# Nanobody binding to an MmcQ/YjbR family DNA-binding protein

The nanobody covers a patch of strands and loops on its target, an MmcQ/YjbR family DNA-binding protein. This surface mixes aromatic rings and prolines with arginines and small polar side chains.

Target sequence: MFRDDDPHLAIVRRHALALPDAQEKVSHGRPAFYTTKVFAYFGGSVRLGPGDFEQHDAAVMVLPDAADEPALRQDPRFWSPAYLGPSGWLGIDLVDLDETELGELLDASYRRTASARLIRRLDASDA

Starting nanobody: EVQLVESGGGLVQPGGSLRLSCAASGFTITDYYTYWVRQAPGKGLEWVSEIFGNGITLKYPQSVRGRFTISRDNAKNTLYLQMNSLRPEDTAVYYCAKESIPLGQDSPEGYKEVRGQGTLVTVSS

In silico complex, binder last:
Amino acid sequence: MFRDDDPHLAIVRRHALALPDAQEKVSHGRPAFYTTKVFAYFGGSVRLGPGDFEQHDAAVMVLPDAADEPALRQDPRFWSPAYLGPSGWLGIDLVDLDETELGELLDASYRRTASARLIRRLDASDA
Amino acid sequence: EVQLVESGGGLVQPGGSLRLSCAASGFTITDYYTYWVRQAPGKGLEWVSEIFGNGITLKYPQSVRGRFTISRDNAKNTLYLQMNSLRPEDTAVYYCAKESIPLGQDSPEGYKEVRGQGTLVTVSS
């Protein structure tokens, strides 16, 4: 599923754990980043059919900004994660993903999942 | 108790049509990946159609695309398979199935399937 020394994981950790009160756990064999709710997973899969999964080990799964979701679903870099896709989650491989874009995706997912207090803390640190 | 009960199988001539039903109980069909698989004599299981989510996501392998249509009645918790332009190679026991893990969960390890008892479809001239 993942190696703890994966350099892609290190990049995701740097961005995800910089967000207020963000923590990491292993959820069903994958690193997950959360406050009260999970806002990102490292790695994911696409379900092609019953029992048929395409693995994306160097990837991130996020819940995108609701206004951006239709456009992101048309972007060929994004894929629909198994089990989470029908709930609005998207996956993207890390290999050619700009770190600024990664940070923006994580920020948007965080804002969809974190408490209002934590979002106010995040906004205040930008002031 | 989770149950899936298929019905509607029978003998039909090539080019004919059948409609299969799958009555589900013990779970809500819209919460899961739900699908039809078939097993022809002497063959393994073959996936033939799938419906999940709010009913907008429908998938078919090429072997049945354009001929088979999956649908469901959420109020009756029932899955359907409309089979048209049937061919002798469609002869099989047809099972409805669900995955054991609901939609909206974490990425799971390990795949598990729950199937009904099956209904026999014979396509013969």
């Amino acid at each position: 599923m993942f190696r703890d020394d994966d350099p892609h994981l290190a990049i995701v950790r740097r961005h995800a754990l910089a967000l207020p009160d963000a923590q990491e756990k292993v959820s069903h064999g994958r690193p997950a980043f959360y406050t009260t709710k999970v806002f990102a997973y490292f790695g994911g899969s696409v379900r092609l059919g019953p029992g048929d999964f395409e693995q994306h080990d160097a990837a991130v799964m996020v819940l995108p900004d609701a206004a951006d979701e239709p456009a992101l679903r048309q972007d060929p870099r994004f894929w629909s994660p198994a089990y989470l896709g029908p709930s609005g989650w998207l996956g993207i491989d890390l290999v050619d993903l700009d770190e600024t874009e990664l940070g923006e995706l994580l920020d948007a997912s965080y804002r969809r999942t974190a408490s209002a207090r934590l979002i106010r803390r995040l906004d205040a640190s930008d002031a | 108790e989770v149950q899936l009960v298929e019905s509607g199988g029978g003998l039909v001539q090539p080019g004919g049509s059948l409609r299969l039903s799958c009555a589900a109980s013990g779970f809500t069909i819209t919460d899961y990946y739900t699908y039809w698989v078939r097993q022809a004599p002497g063959k393994g299981l073959e996936w033939v159609s799938e419906i999940f989510g709010n009913g907008i996501t429908l998938k078919y392998p090429q072997s049945v695309r354009g001929r088979f249509t999956i649908s469901r009645d959420n109020a009756k918790n029932t899955l359907y398979l409309q089979m048209n332009s049937l061919r002798p190679e469609d002869t099989a026991v047809y099972y409805c199935a669900k995955e054991s893990i609901p939609l909206g969960q974490d990425s799971p390890e390990g795949y598990k399937e729950v199937r009904g008892q099956g209904t026999l479809v014979t396509v013969s001239s």

Numbering is sequential along each chain, with no antibody scheme. All structures and outcomes here are computed, and none has been checked in the laboratory. Each variant is compared with the template, the best design up to that point.

At the start, binder Tyr33 and several CDR3 residues surround target Tyr83, while binder Glu50 and Glu99 form salt bridges with target Arg47.

## CDR3 near target His28, and the CDR1 and CDR2 rings

Q105V + P108S scores level with the template, which stays unchanged. Binder residue 108 trades its contact with target Tyr83 for hydrogen bonds to the backbone of target His28, while residue 105 only grazes the surface in either form. The gains and losses may cancel.

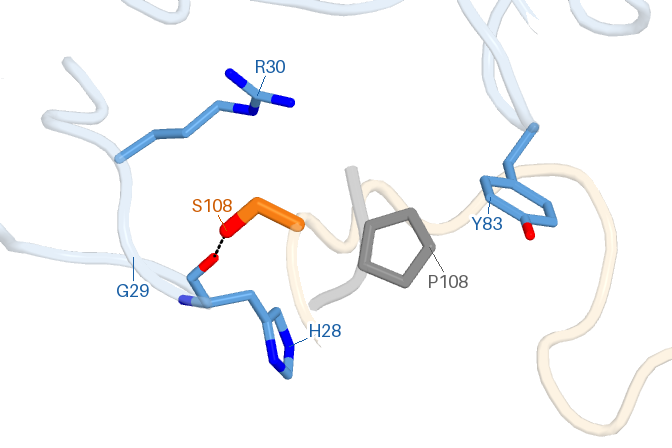
P108S, with the old side chain gray, the new one orange, and target His28, Arg30 and Tyr83 blue. These views use one predicted model apiece and draw its polar contacts as dashes; some don't hold up in repeat predictions, and the text doesn't count them.

Y33L + F52R is predicted to be severely damaging. Binder Tyr33 lies against target Arg47 and Tyr83 and hydrogen-bonds to the latter's backbone, while binder Phe52 rests on target Pro86. The variant cannot be placed reliably. Losing both rings is a plausible cause, but their shares cannot be separated.

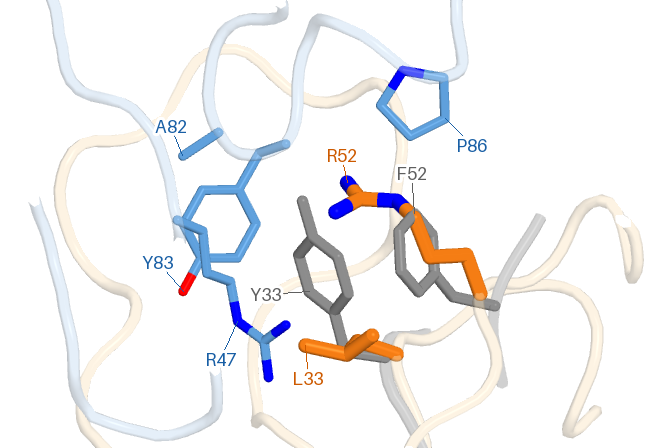
Y33L + F52R laid onto the template's pose, beside target Arg47, Tyr83 and Pro86.

With D106P + S107D, the modelled interaction gets stronger, and this variant becomes the template. Binder Pro106 gives up the aspartate's hydrogen bonds to target Ser27 and Tyr41 but still sits against target His28 and Tyr41. Binder Asp107, replacing a loosely engaged serine, forms a salt bridge with target Arg30, hydrogen-bonds to target Ser45 and touches target Tyr83. The charge may be better placed here, and proline may steady the loop.

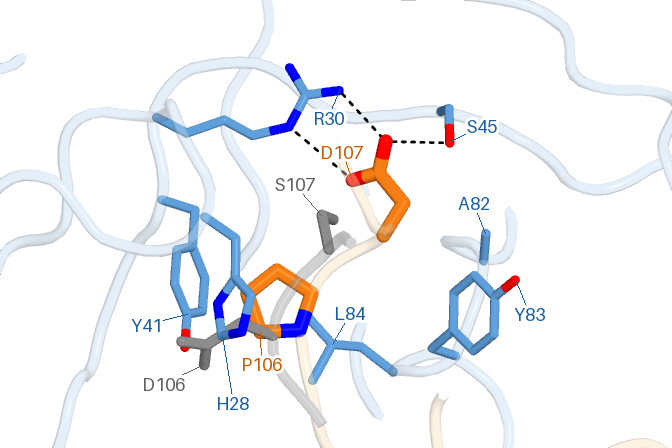
D106P + S107D among target His28, Arg30, Tyr41 and Ser45.

D107F + Y111E scores below the template. Binder Phe107 still meets target Arg30, but without the salt bridge or the bond to target Ser45. Binder Glu111 keeps contact with target Phe53 and loses the tyrosine's reach to target Pro50 and Gly51. Either set of losses could be responsible.

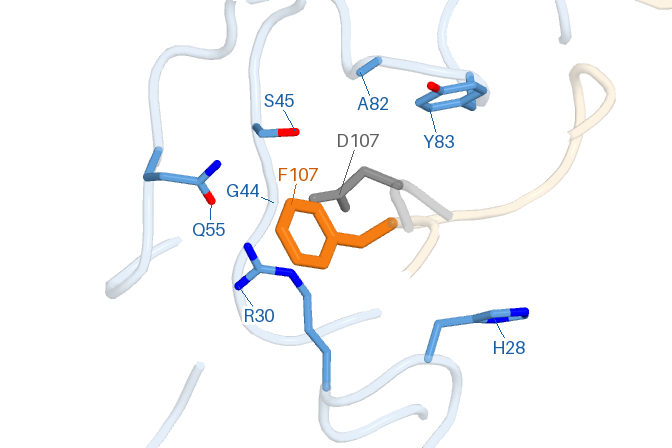
D107F near target Arg30, Ser45 and Tyr83.

## Around target Tyr83 and Pro86

G104L + Q105W makes the modelled interaction much weaker, leaving no dependable binding geometry. In the template, binder Gly104 shares a backbone hydrogen bond with target Tyr83, and binder Gln105 leans on target His28. Such a close backbone approach may leave little room for two bulkier residues.

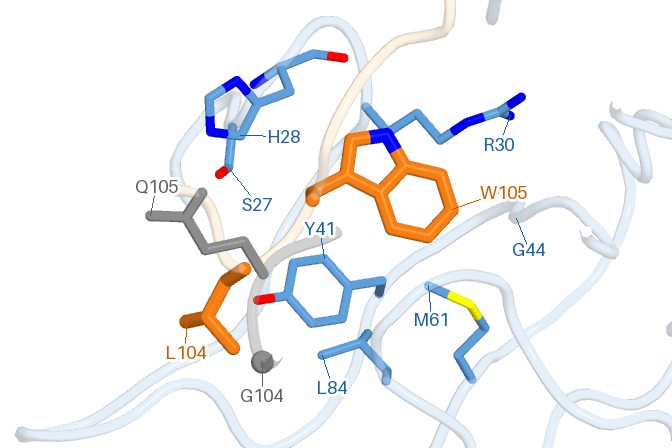
G104L + Q105W with target His28, Arg30, Tyr41 and Leu84.

I101N + L103W scores far below the template. Binder Ile101 and Leu103 normally cover target Tyr83, with the leucine also reaching target Pro86. The variant's placement is uncertain, but a polar amide and a large indole probably fit this nonpolar contact poorly.

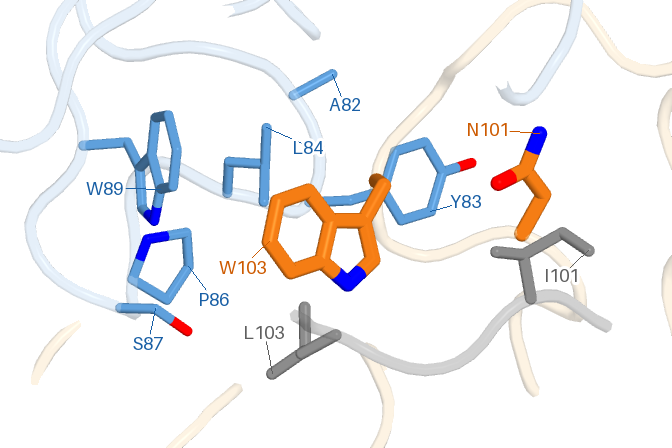
I101N + L103W laid onto the template's pose, near target Tyr83, Leu84 and Pro86.

Y33W + P108Q is predicted to be damaging. Binder Trp33 still lies against target Arg47 and Tyr83 but lacks the tyrosine's hydrogen bond to the target backbone. Binder residue 108 leaves target Tyr83 to bond with target His28. Both mutations thus take something from Tyr83, which may explain the decline.

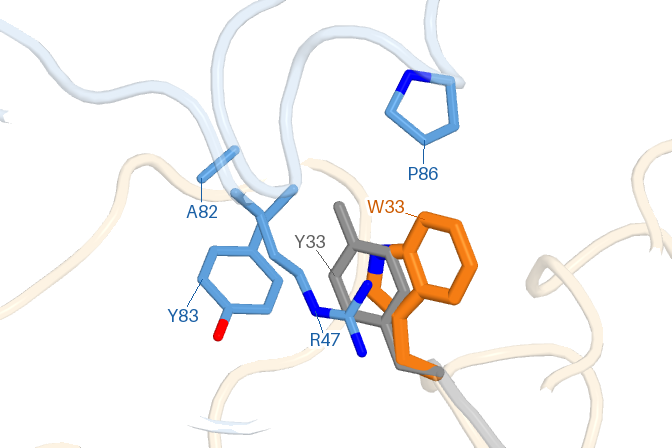
Y33W beside target Arg47, Ala82, Tyr83 and Pro86.

F52M alone weakens the modelled interaction. Methionine touches target Pro86 just as phenylalanine does, so the contacts offer no clear explanation.

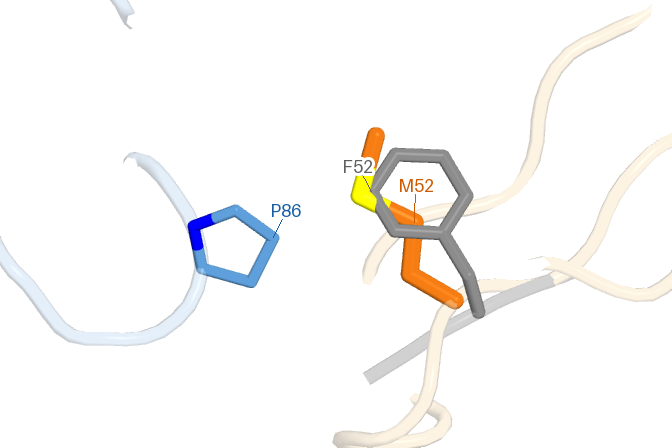
F52M next to target Pro86.

## CDR3 between target His28 and Phe53

P108H is predicted to be advantageous and is carried forward. Binder His108 keeps the proline's contact with target Tyr83, reaches target Phe53 and takes over the hydrogen bond to target Ser45 from binder Asp107. A ring that can also hydrogen-bond seems to suit this partly aromatic, partly polar spot. Binder Tyr33 meanwhile shifts its bond to the backbone of target Ala82.

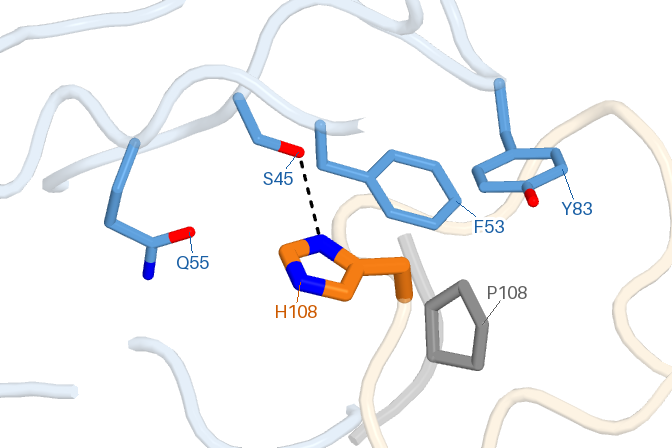
P108H among target Ser45, Phe53, Gln55 and Tyr83.

F52D + Q105H is predicted to be tolerated, with no clear gain, and is not kept. Binder Asp52 largely withdraws from target Pro86, and binder His105 stays against target His28 without the glutamine's hydrogen bond. A new bond from binder Asn54 to the backbone of target Pro86 may compensate. In this pairing, position 52 manages without a ring.

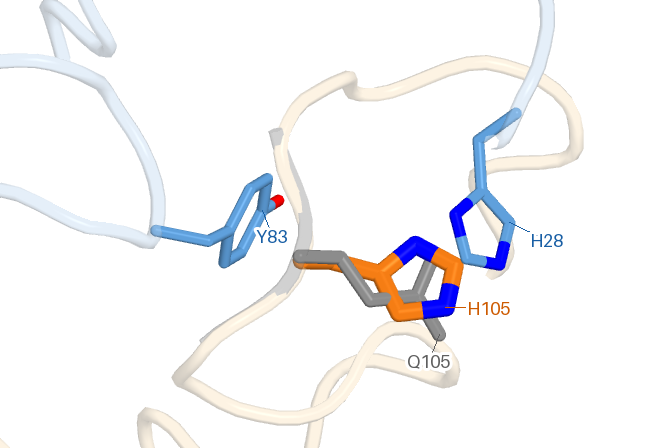
Q105H with target His28 and Tyr83.

With Q105D + H108S, the modelled interaction gets weaker. Binder Asp105 loses the hydrogen bond to target His28 and only skims the surface. Binder Ser108 touches that histidine but gives up target Ser45, Phe53 and Tyr83. The shorter side chains appear to lack the necessary reach.

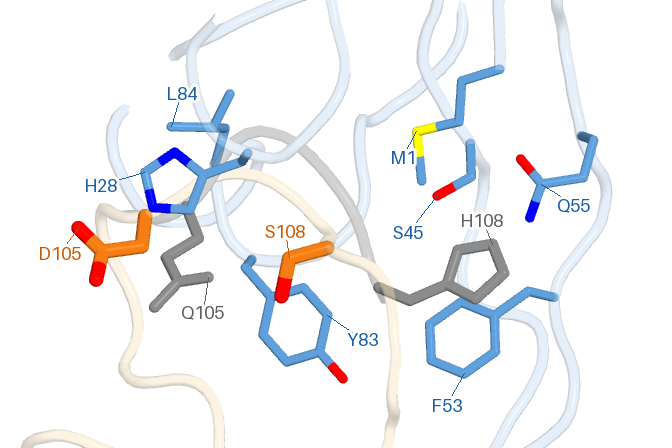
Q105D + H108S near target His28, Ser45, Phe53 and Tyr83.

## The CDR3 backbone and the residues facing target Arg47 and Tyr83

Y35Q + G104L scores far below the template and yields no trustworthy model of the complex. It replaces binder Tyr35, which rests on target Pro50, and the glycine bonded to the backbone of target Tyr83. Both variants containing G104L fare very badly, which casts suspicion on it, although neither isolates it.

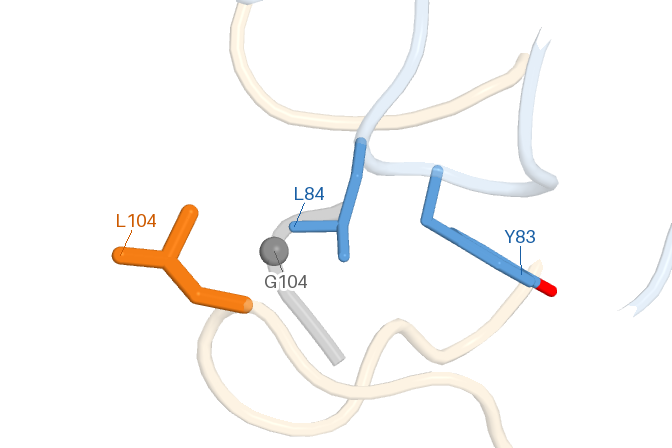
G104L beside target Tyr83 and Leu84.

P102S is predicted to be damaging. Proline and serine both merely brush target Tyr83, but binder His108 loses target Ser45 and Phe53 in the variant and meets target His28 instead. The proline may act indirectly, by holding CDR3 in shape.

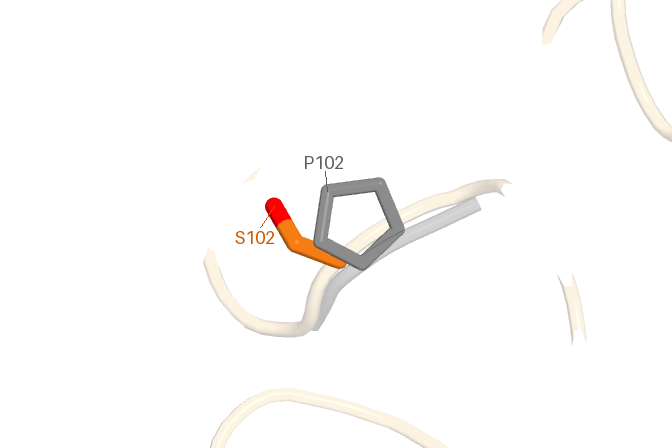
P102S, with no target residue close enough to be drawn.

Under I101R + P106F, the modelled interaction gets far weaker. Binder Arg101 retains target Tyr83 and bonds to target His28, from which binder Gln105 disengages. Binder Phe106 keeps target Tyr41 and gains target Met61 and Leu84, but loses the proline's contact with target His28 and its backbone bond to target Arg30. The added bulk and positive charge may disturb the loop's fit.

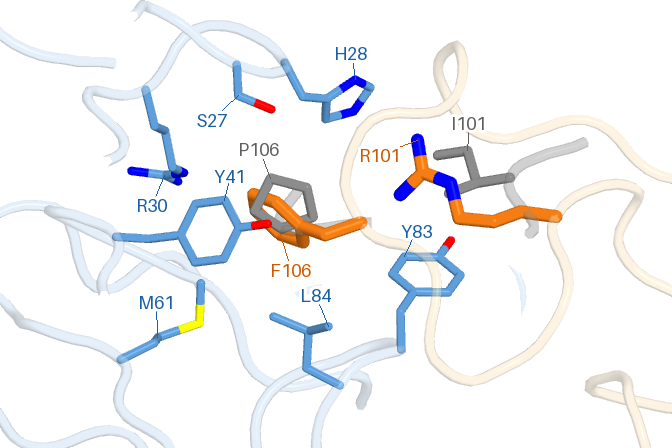
I101R + P106F among target His28, Arg30, Tyr41, Met61 and Tyr83.

E99D + D107S scores above the template and replaces it. Binder Asp99 preserves the salt bridge to target Arg47 and the hydrogen bond to target Tyr83 with a shorter, less flexible side chain. Binder residue 107 returns to serine, staying against target Arg30 but exchanging that salt bridge for a bond to the backbone of target His28. Either mutation could supply the gain, and the Arg30 salt bridge appears dispensable here.

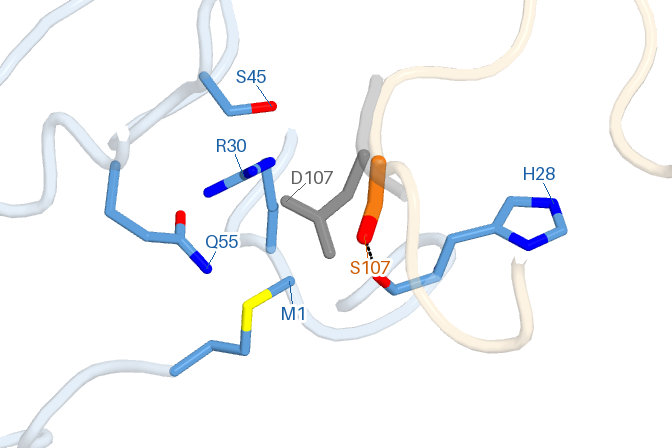
D107S near target His28, Arg30 and Ser45.

Y33I is predicted to be highly damaging. Isoleucine still contacts target Arg47 and Tyr83, but loses target Pro86 and the hydrogen bond to the backbone of target Tyr83. Binder Leu103 and Ser107 also lose contacts. As a single mutation, this suggests that the tyrosine's long ring and hydroxyl help seat the whole interface.

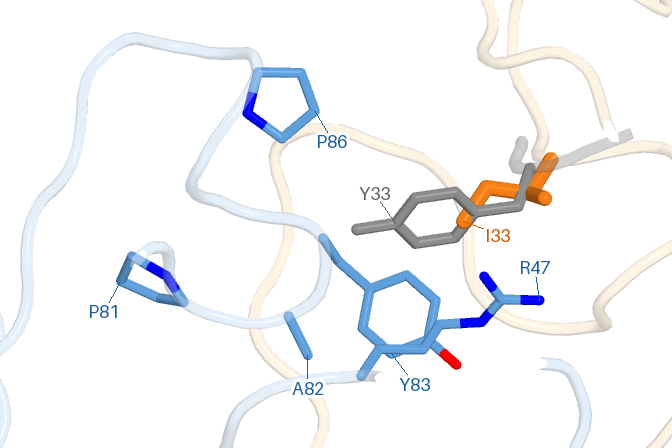
Y33I beside target Arg47, Tyr83 and Pro86.

## The whole interface

The best design is the variant made by E99D + D107S, and it scores far above the start. Since position 107 is serine again, its net mutations are E99D + D106P + P108H. Its interface is predicted with confidence.

Final nanobody: EVQLVESGGGLVQPGGSLRLSCAASGFTITDYYTYWVRQAPGKGLEWVSEIFGNGITLKYPQSVRGRFTISRDNAKNTLYLQMNSLRPEDTAVYYCAKDSIPLGQPSHEGYKEVRGQGTLVTVSS

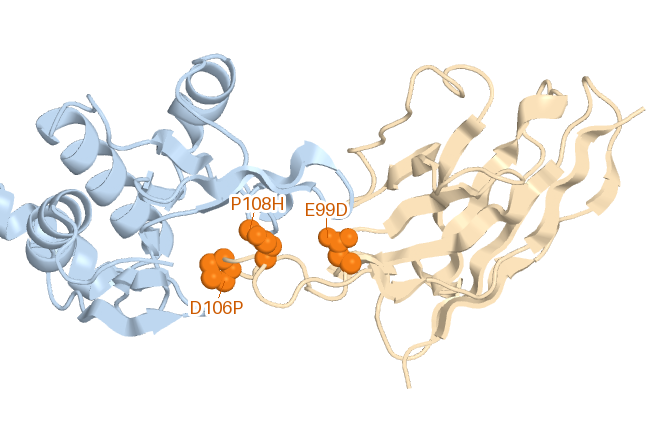
The final complex, with the target pale blue, the binder pale orange and side chains that differ from the start as orange spheres.

The predictions favor a binder that encloses target Tyr83 and pairs acids with target Arg47. On the binder, that means tyrosine at 33, aliphatic side chains at 101 and 103, glycine at 104, and carboxylates at 50 and 99. They also favor prolines at 102 and 106, probably for loop shape, a small polar residue at 107, histidine at 108 facing target Ser45 and Phe53, and tyrosine at 111.

Single mutations support binder Tyr33, Pro102 and His108, and phenylalanine over methionine at 52. The other preferences rest on paired mutations or contacts alone. The predictions argue against replacing Tyr33 and against putting bulky side chains at binder positions 103, 104, 106 and 107.